# Reading a Nanobody Interface: Questions on a Dehydratase-Like Target

The target is a putative pterin-4-alpha-carbinolamine dehydratase from Gammaproteobacteria, and the chain used here may be one domain of it.

Target sequence: MSLSERQCRPCEGGTERLPVERARKLLRQLEDWRMDADGLEIKRTFRIEGFSRVLDFINRLAWLSHRQGHHPDFRVFPGGCVVRYSTHAIGGLSENDFICAARLDRLARD

The binder is a nanobody, a single antibody domain of 113 residues. It is numbered straight along the chain, not by an antibody scheme.

Starting binder sequence: EVQLVESGGGVVQPGGSLRLSCVASRIAVRFHDMAWYRQTPGNQRDWLATIKSSGTKYYADSVKGRFTVSRDNAKNTVYLQMNSLRPEDTALYYCRDFHLSYWGQGTLVTVSS

Predicted structure:
């Protein structure tokens, strides 16, 4: 099952931070996402022509985040958006970060 | 250039307490998500606590109830209050801006009888 077909799970008290090696394997299933050197977050810059289209992307990102119960940090600018996934409650990356990243990539293509 | 300087480590007996400090420069900690990690030789860094810019705090299960993260925005400093210390808390302790790929030298905590 591909990442974009999986569902995010609530981060309960037993959720563990992914080891860097496992995070790298999940990252290979994504194309334009980069992971930091310590394996604590992933990010992608989405280049979007037209400010109204940037706002449409943000609204769609918000809907995805709500439905998955998992939210990125993001920075909006006139030419696009930088999106960062991490799981602050465990101090690093969870599978949810990669699931949401893959779902966002699919959403951005539609 | 962002710098994070950890201090307050030392040698303490089991059951003792220490307060670690992390003084930041070139960022204002009030606008950043800040976290504490620790590392023992041969292992990856373990996450301990996060304080978000909003003030929301999260703790690893291993330290919940014993450690408290806090900040003083006027001093641009993040703290980790460590109580009821155990020998397994012996490690090198780091603070970090969650989004910045930077590790300082850390501050060593040794808990031994």
């Amino acid at each position: 099952m591909s990442l974009s077909e999986r569902q995010c799970r609530p981060c309960e008290g037993g959720t563990e931070r992914l080891p860097v090696e496992r995070a790298r394997k999940l990252l290979r299933q994504l194309e334009d996402w980069r992971m930091d050197a310590d394996g604590l977050e992933i990010k992608r810059t989405f280049r979007i022509e037209g400010f109204s289209r940037v706002l449409d992307f943000i609204n769609r990102l918000a809907w995805l985040s709500h439905r998955q119960g998992h939210h990125p940090d993001f920075r909006v600018f006139p030419g696009g958006c930088v999106v960062r996934y991490s799981t602050h409650a465990i101090g690093g990356l969870s599978e949810n970060d990669f699931i949401c990243a893959a779902r966002l990539d699919r959403l951005a293509r539609d | 250039e962002v710098q994070l300087v950890e201090s307050g480590g030392g040698v303490v007996q089991p059951g003792g307490s220490l307060r670690l400090s992390c003084v930041a420069s070139r960022i204002a900690v009030r606008f950043h998500d800040m976290a504490w990690y620790r590392q023992t030789p041969g292992n990856q860094r373990d996450w301990l606590a996060t304080i978000k810019s909003s003030g929301t705090k999260y703790y690893a299960d291993s330290v919940k109830g014993r450690f408290t993260v806090s900040r003083d925005n006027a001093k641009n400093t993040v703290y980790l209050q460590m109580n009821s210390l155990r020998p397994e808390d012996t490690a090198l302790y780091y603070c970090r801006d969650f989004h910045l790929s930077y590790w300082g030298q850390g501050t060593l905590v040794t808990v031994s009888s």

The site on the target is built mostly from loops. One stretch runs from Ala37 to Glu41 and carries acidic Asp38 and Glu41. Another runs from His88 to Gly91 and offers an aromatic ring beside small and greasy residues. Strand residues Asp73 and Arg84 add one charge of each sign, and Arg17 and Val20 lie at the edge. A binder here meets both charges and a modest nonpolar surface.

Each effect on binding below is a computed judgement, drawn from how a structure prediction model scored the interface. The structures are modelled too, and nothing has been measured. Each variant is compared with the parent sequence, meaning the best design so far, which at first is the starting binder.

## 1. Positions 58 and 98

Tell me plainly whether asparagine in place of Tyr58, together with histidine in place of Phe98, helps or harms the binder's predicted binding.

Helps, according to the prediction, and this double variant becomes the parent sequence. Tyr58, in CDR2, packs against the target's His88 and Ala89; Asn58 keeps only Ala89. Phe98, in CDR3, lies against Ser86, His88 and Gly91; His98 keeps only His88. The gain therefore comes from elsewhere, as the whole pose shifts. Binder Asp33 is no longer close to the target's Asp73, and binder Gln44 now hydrogen-bonds to the backbone of Ala37. Relief of the repulsion between two acids may contribute. The two replacements arrive together, so neither can claim the credit.

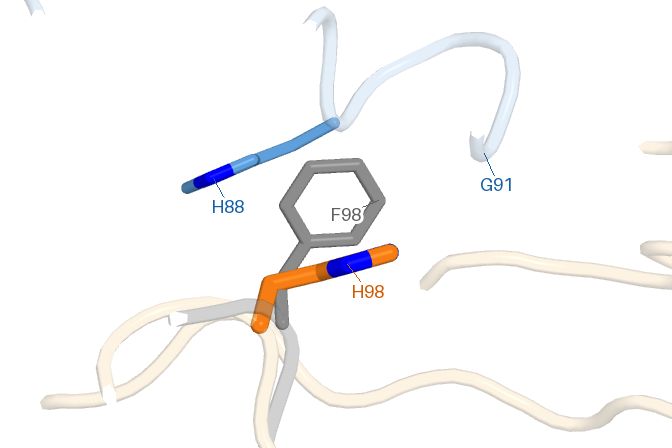
Histidine in place of Phe98, near the target's His88 and Gly91, with the old side chain gray, the new one orange and the target's residues blue. Each close-up shows one of several predicted models, with close polar atoms joined by dashes; some don't hold up in repeat predictions, and the text doesn't count them.

## 2. Positions 33 and 58

Does tryptophan in place of Asp33, with lysine in place of Asn58, leave the predicted binding affinity intact?

No, predicted affinity drops, and by a large margin, so the parent sequence stays. In the parent, Asp33 in CDR1 hydrogen-bonds to the target's His88 and packs against it, while Asn58 rests on Ala89. With both replacements, the model finds no placement it trusts. Tryptophan is far bulkier than aspartate and has no charge, which probably makes it a poor substitute beside His88. The share owed to Lys58 can't be separated out.

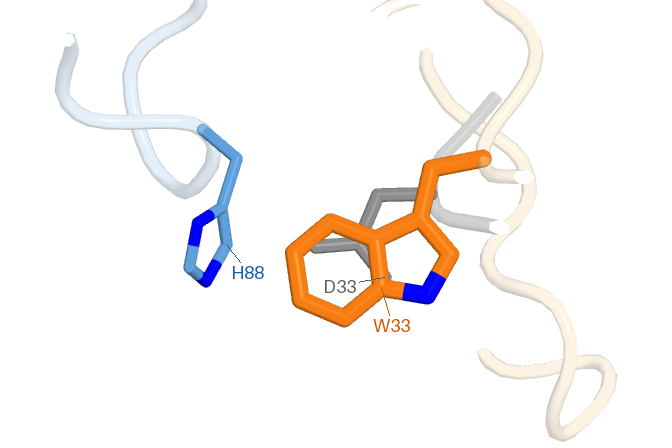
Tryptophan in place of Asp33, near the target's His88.

## 3. Positions 100 and 101

Would methionine in place of both Leu100 and Ser101 disrupt predicted binding to the target?

Yes, binding is predicted to be disrupted, though not drastically, and the parent sequence is kept. Both residues sit in CDR3. Leu100 only grazes the target's Arg84, and Met100 does the same. Ser101 hydrogen-bonds to Glu41 and Arg84, whereas Met101 makes only faint contact with Lys43 and Arg84. Nearby, His99 of the binder stops packing against His88. A likely reason is that methionine's nonpolar side chain can't replace serine's polar contacts with two charged residues.

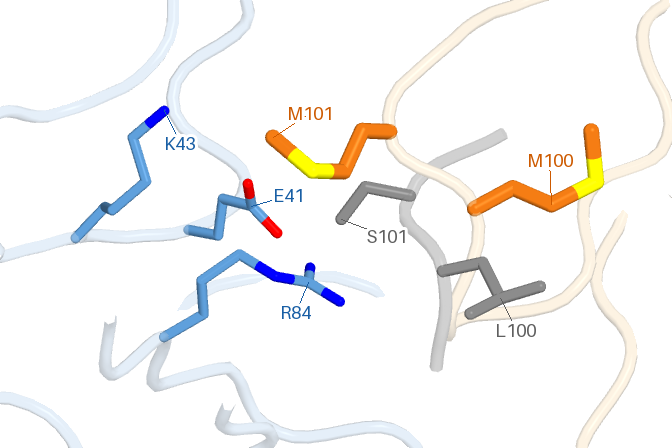
Methionine in place of Ser101 and Leu100, near the target's Glu41, Lys43 and Arg84.

## 4. Position 52

Would it be possible for you to tell me how predicted binding shifts, if at all, with the phenylalanine in place of Lys52 variant of this binder?

It shifts downward, and far, in the prediction; the parent sequence stands. Lys52, in CDR2, has no steady contact with the target, so no obvious interaction is being given up. Even so, the model can't place the Phe52 variant with confidence. The contacts don't explain why.

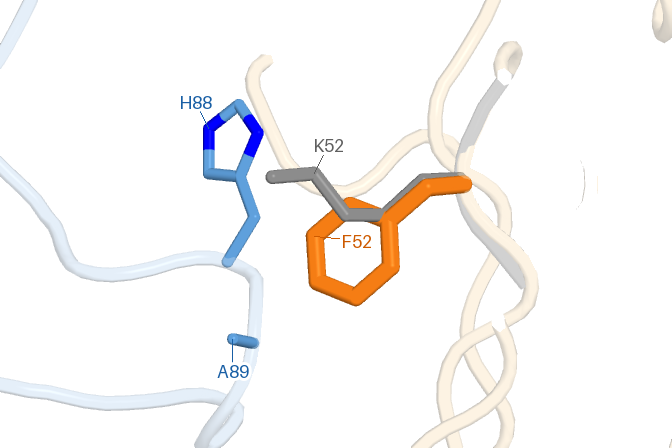
Phenylalanine in place of Lys52, laid onto the earlier design's pose, near the target's His88 and Ala89.

## 5. Positions 98 and 99

Tell me plainly whether arginine in place of His98, with aspartate in place of His99, helps or harms the binder's predicted binding.

Harms, and the predicted loss is large, so the parent sequence remains. In the parent, His98 packs against the target's His88. His99 does more: it hydrogen-bonds to Asp73, packs against His88, and hydrogen-bonds to Arg84 through its own backbone. The variant has no reliable pose. Aspartate at 99 would bring a negative charge towards the target's Asp73, a plausible source of repulsion, but the part played by Arg98 remains unknown.

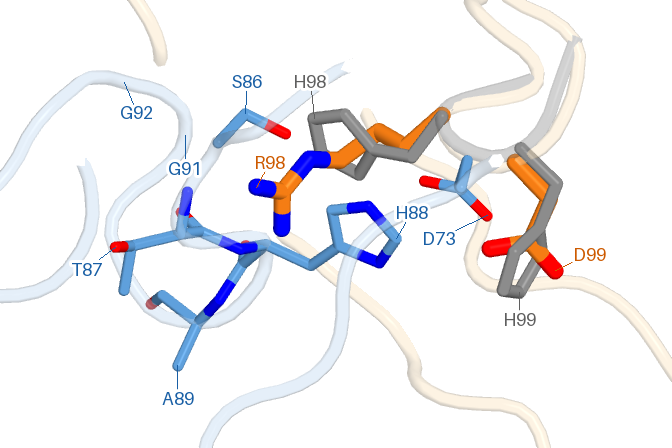
Aspartate in place of His99 and arginine in place of His98, laid onto the earlier design's pose, near target residues including Asp73, His88 and Gly91.

## 6. Positions 96 and 100

Does tryptophan in place of Arg96, with phenylalanine in place of Leu100, leave the predicted binding affinity intact?

No, predicted affinity drops, and the parent sequence is retained. Arg96, in CDR3, forms a salt bridge with the target's Glu41; Trp96 hardly meets that residue. Phe100 touches Arg84 as lightly as Leu100 does. His98 gains a backbone hydrogen bond to Arg84, but His99 loses its packing on His88. Losing the positive charge opposite Glu41 is the likeliest cost, though the two replacements were not tested apart.

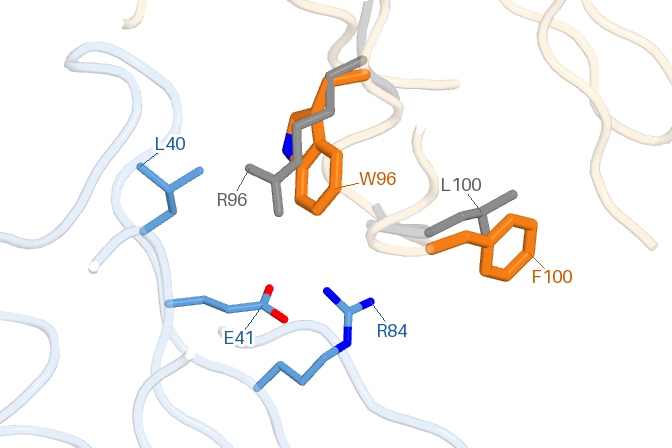
Tryptophan in place of Arg96 and phenylalanine in place of Leu100, near the target's Leu40, Glu41 and Arg84.

## 7. Positions 58 and 101

Would methionine in place of Asn58, with glycine in place of Ser101, disrupt predicted binding to the target?

Yes, the prediction is that binding is disrupted, and the parent sequence carries on. Met58 still packs against Ala89, as Asn58 does. Gly101 loses the hydrogen bonds to Glu41 and Arg84 and merely brushes Arg84. Glycine has no side chain to offer them, which may account for some of the loss. Binder Arg96 also ends up close to the target's Arg84, placing like charges together, even as His98 picks up new contacts with Arg84 and Gly91.

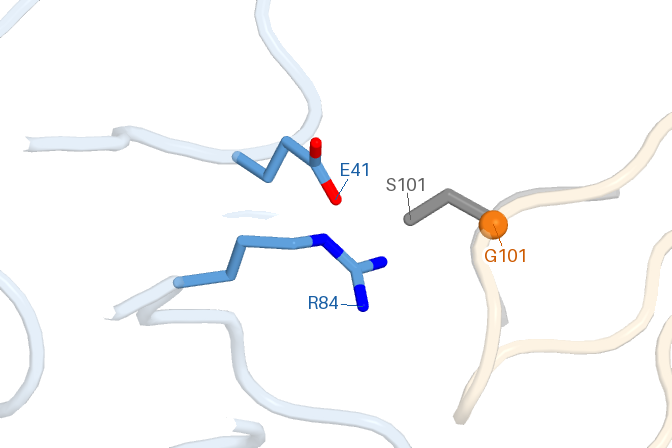
Glycine in place of Ser101, near the target's Glu41 and Arg84.

## 8. Positions 58 and 101 again

Would it be possible for you to tell me how predicted binding shifts, if at all, with arginine in place of Asn58 and glutamine in place of Ser101?

It shifts downward in the prediction, leaving the parent sequence in place. This is a puzzling result. Arg58 still packs on Ala89, and Gln101 keeps the hydrogen bonds to Glu41 and Arg84 while packing against both. On paper nothing is lost, so the contacts don't explain the result.

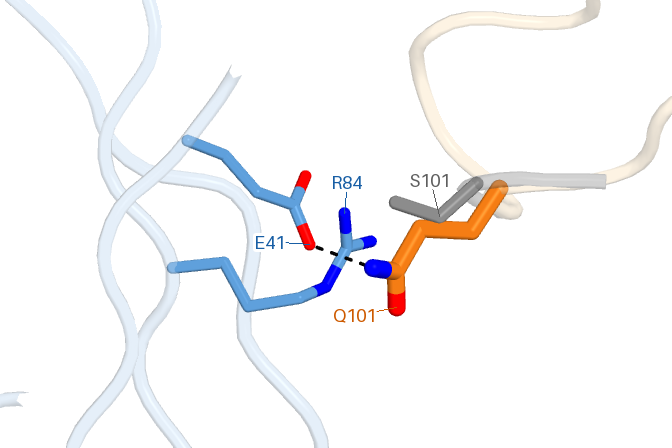
Glutamine in place of Ser101, near the target's Glu41 and Arg84.

## 9. Position 33

Tell me plainly whether glutamate in place of Asp33 helps or harms the binder's predicted binding.

Harms, by a large predicted margin, and the parent sequence holds. Asp33 hydrogen-bonds to His88 and packs on it; with Glu33 the model settles on no dependable pose. The replacement keeps the negative charge and adds only length, so charge alone is evidently not enough here. The shorter acid probably suits the space beside His88 better.

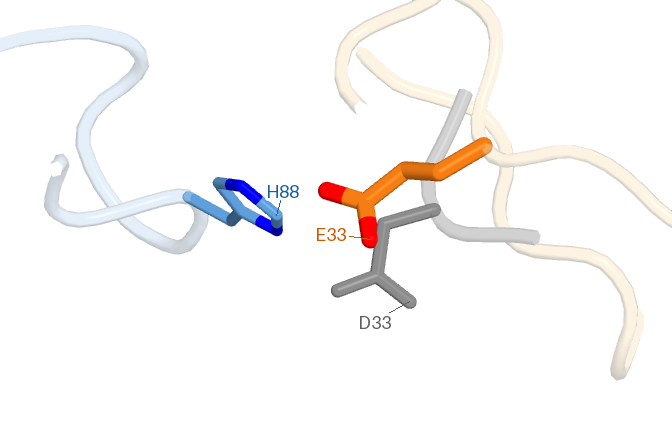
Glutamate in place of Asp33, near the target's His88.

## 10. Positions 96 and 98

Does tyrosine in place of Arg96, with threonine in place of His98, leave the predicted binding affinity intact?

No, predicted affinity drops sharply, and the parent sequence is unchanged. Thr98 still packs against His88 and even adds a hydrogen bond to it. Tyr96, however, barely reaches Glu41, where Arg96 has a salt bridge, and Asp33 no longer packs on His88. Tyrosine carries no positive charge to answer Glu41, a reasonable partial explanation for a paired change.

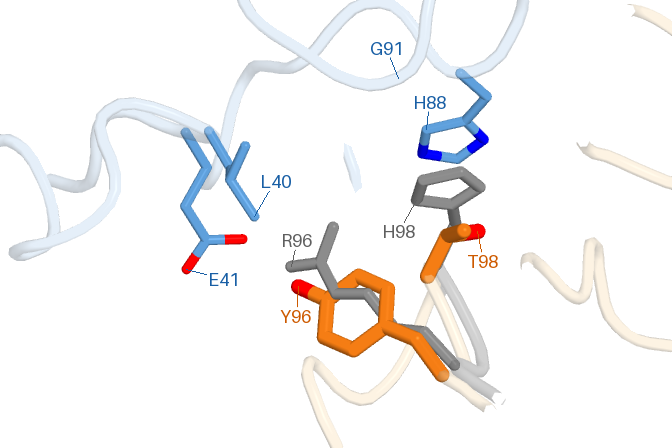
Threonine in place of His98 and tyrosine in place of Arg96, near the target's Leu40, Glu41, His88 and Gly91.

## 11. Position 101, with a positive charge

Would lysine in place of Ser101 disrupt predicted binding to the target?

Yes, binding is predicted to be disrupted, so the parent sequence stays. Lys101 trades serine's hydrogen bonds for a salt bridge with Glu41 and packing on Glu41 and Arg84. It also places a positive charge next to positive Arg84, which may offset the benefit. Farther away, Arg45 of the binder loses its backbone hydrogen bond to Asp38.

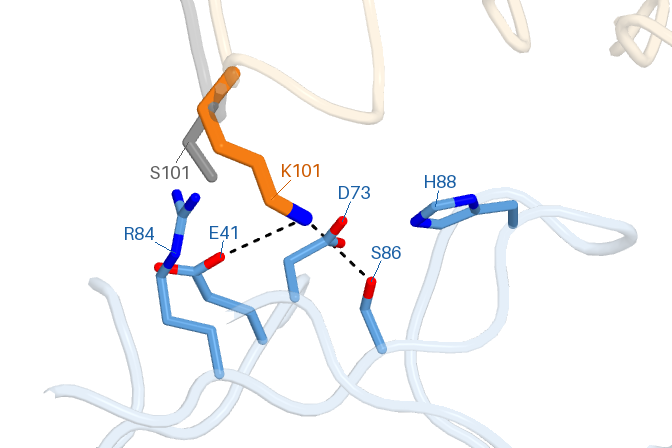
Lysine in place of Ser101, near target residues including Glu41, Asp73 and Arg84.

## 12. Position 101, with a negative charge

Would it be possible for you to tell me how predicted binding shifts, if at all, with aspartate in place of Ser101?

It shifts downward in the prediction, and the parent sequence is kept. Asp101 packs on Arg84 but sits close to Glu41, acid against acid, where Ser101 makes a hydrogen bond. Binder Arg96 also draws near the target's Arg84. Repulsion between like charges is the probable cost, despite a new backbone hydrogen bond from His98 to Arg84.

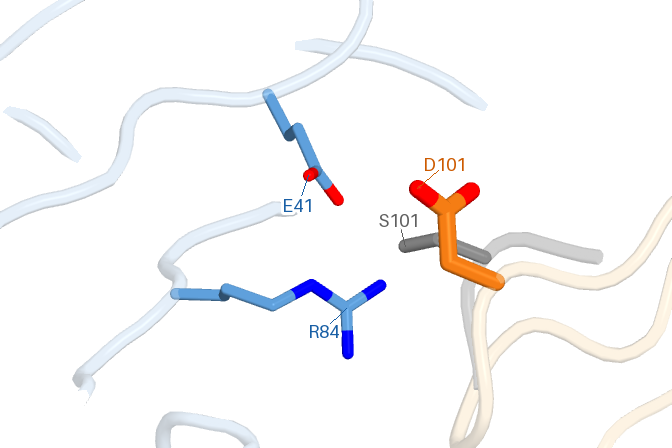
Aspartate in place of Ser101, near the target's Glu41 and Arg84.

## 13. Position 33, without a charge

Tell me plainly whether isoleucine in place of Asp33 helps or harms the binder's predicted binding.

Harms, again with a large predicted drop, and the parent sequence survives. Ile33 still packs against His88 but loses the hydrogen bond, as a purely nonpolar side chain must. Lys52 now packs on His88 while His99 lets go of it, and Arg96 comes close to Arg84. The lost polar contact is a likely contributor.

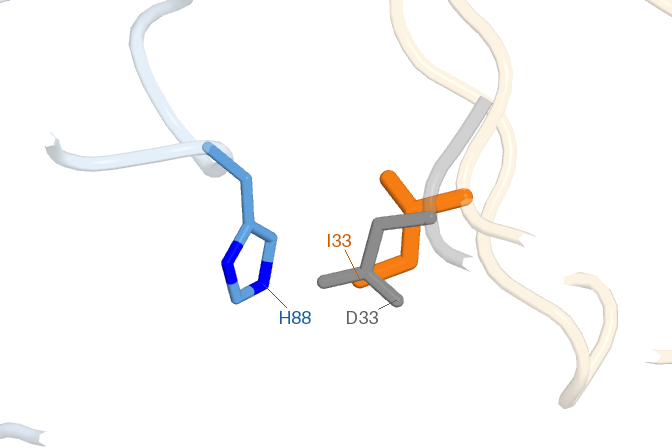
Isoleucine in place of Asp33, near the target's His88.

## 14. Positions 96 and 101

Does asparagine in place of Arg96, with aspartate in place of Ser101, leave the predicted binding affinity intact?

No, predicted affinity drops by a large amount, and the parent sequence remains. The model has no firm pose to offer. Aspartate at 101 alone gives a milder predicted loss, so adding Asn96 appears to make matters worse. Asparagine is uncharged and can't form the salt bridge that Arg96 makes with Glu41, which fits that reading.

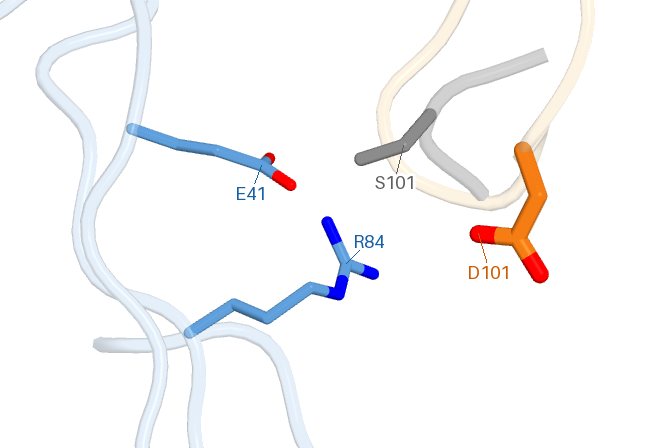
Aspartate in place of Ser101, laid onto the earlier design's pose, near the target's Glu41 and Arg84.

## 15. Positions 33 and 101

Would valine in place of Asp33, with methionine in place of Ser101, disrupt predicted binding to the target?

Yes, binding is predicted to be badly disrupted, and the parent sequence is untouched. Asp33 contributes a hydrogen bond to His88, and Ser101 contributes hydrogen bonds to Glu41 and Arg84. The replacements are both nonpolar and can't supply these from their side chains, a probable reason that the model reaches no confident pose. Their separate shares are unresolved.

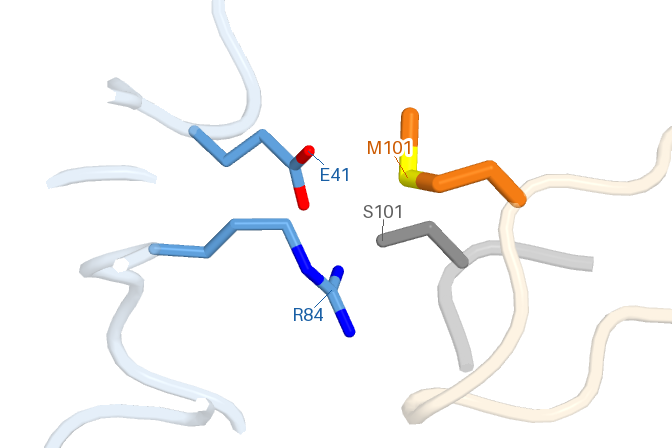
Methionine in place of Ser101, near the target's Glu41 and Arg84.

## 16. Positions 52 and 99

Would it be possible for you to tell me how predicted binding shifts, if at all, with phenylalanine in place of Lys52 and glutamine in place of His99?

It shifts upward in the prediction, and this variant becomes the new parent sequence. Phe52 now packs against His88 and Ala89, where Lys52 has no steady contact. Gln99 keeps the backbone hydrogen bond to Arg84 but gives up His99's hydrogen bond to Asp73 and its packing on His88. Asp33 also loses its packing on His88, and Ser101 its hydrogen bond to Arg84. The new aromatic packing may outweigh these losses. Yet phenylalanine at 52 is predicted to be very harmful alone, so the benefit belongs to the pair; glutamine at 99 has no test of its own.

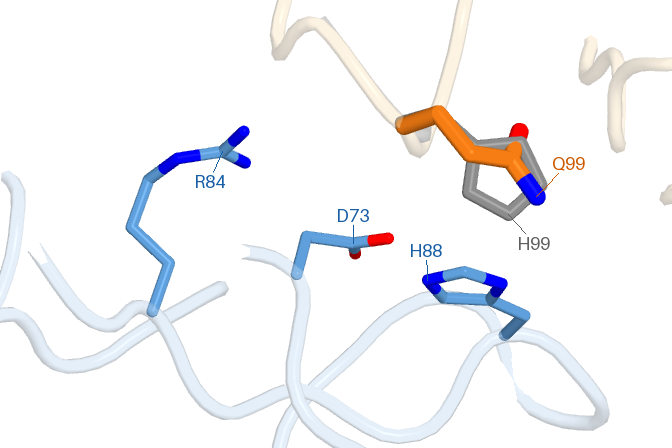
Glutamine in place of His99, near the target's Asp73, Arg84 and His88.

## 17. Position 98

Tell me plainly whether leucine in place of His98 helps or harms the binder's predicted binding.

Helps, in the prediction, and the variant replaces its parent sequence. Leu98 packs against His88 just as His98 does, and neighboring Gln99 now packs there too. Leucine's greasier side chain may suit this contact better. As the only replacement made, it can take the credit for the gain, whatever the exact cause.

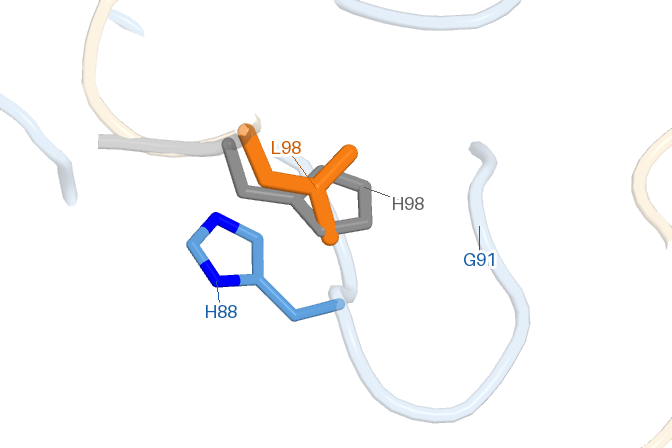
Leucine in place of His98, near the target's His88 and Gly91.

## The best design, and what this target wants

The last variant is the best overall. It differs from the starting binder by phenylalanine at 52, asparagine at 58, leucine at 98 and glutamine at 99, and its predicted binding is far stronger than the starting binder's.

Final binder sequence: EVQLVESGGGVVQPGGSLRLSCVASRIAVRFHDMAWYRQTPGNQRDWLATIFSSGTKNYADSVKGRFTVSRDNAKNTVYLQMNSLRPEDTALYYCRDLQLSYWGQGTLVTVSS

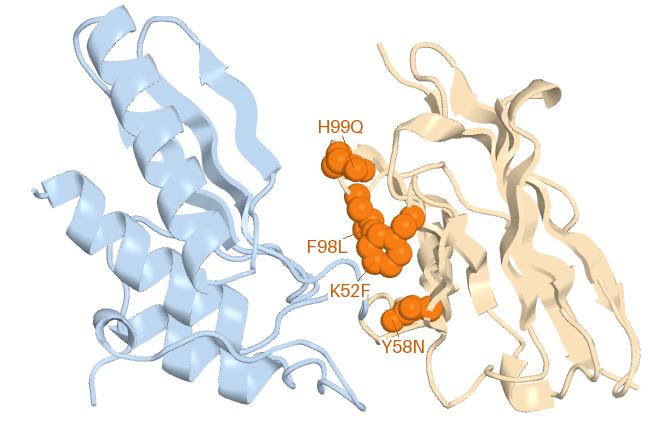
The whole final complex, with the target pale blue, the binder pale orange and the side chains that differ from the start shown as orange spheres.

The predictions favor a binder that surrounds the target's His88 with well-fitted contacts and answers its acidic loop with positive charge.

Position 33 is the strictest. It favors aspartate, which hydrogen-bonds to His88. Glutamate and isoleucine are each predicted to be very harmful alone, and tryptophan and valine fare as badly in pairs. Avoid extra length as well as loss of the acid.

Position 101 favors small, polar serine, which hydrogen-bonds to Glu41. Lysine and aspartate each weaken predicted binding alone; methionine, glycine and glutamine do so in company. Since glutamine keeps serine's hydrogen bonds, contacts alone don't settle the matter.

Position 96 appears to want arginine, for its salt bridge with Glu41. Tryptophan, tyrosine and asparagine all accompany losses, but always beside a second replacement, so the case is strong rather than closed.

Around His88 and Ala89, nonpolar packing can pay. Leucine at 98 is favored over histidine in a direct test. Phenylalanine at 52 is favored only alongside glutamine at 99, a warning that a replacement's value depends on its neighbors. Asparagine at 58 belongs to a successful pair, and lysine, methionine and arginine there appear only in losing pairs, so its own preference is unproven.

The framework also carries much of the modelled interface. Tyr37 and Trp47 pack against the loop around Gly91, while Arg45 forms a salt bridge with Asp38. None of these was varied, so keeping them is a sensible default, not a tested rule.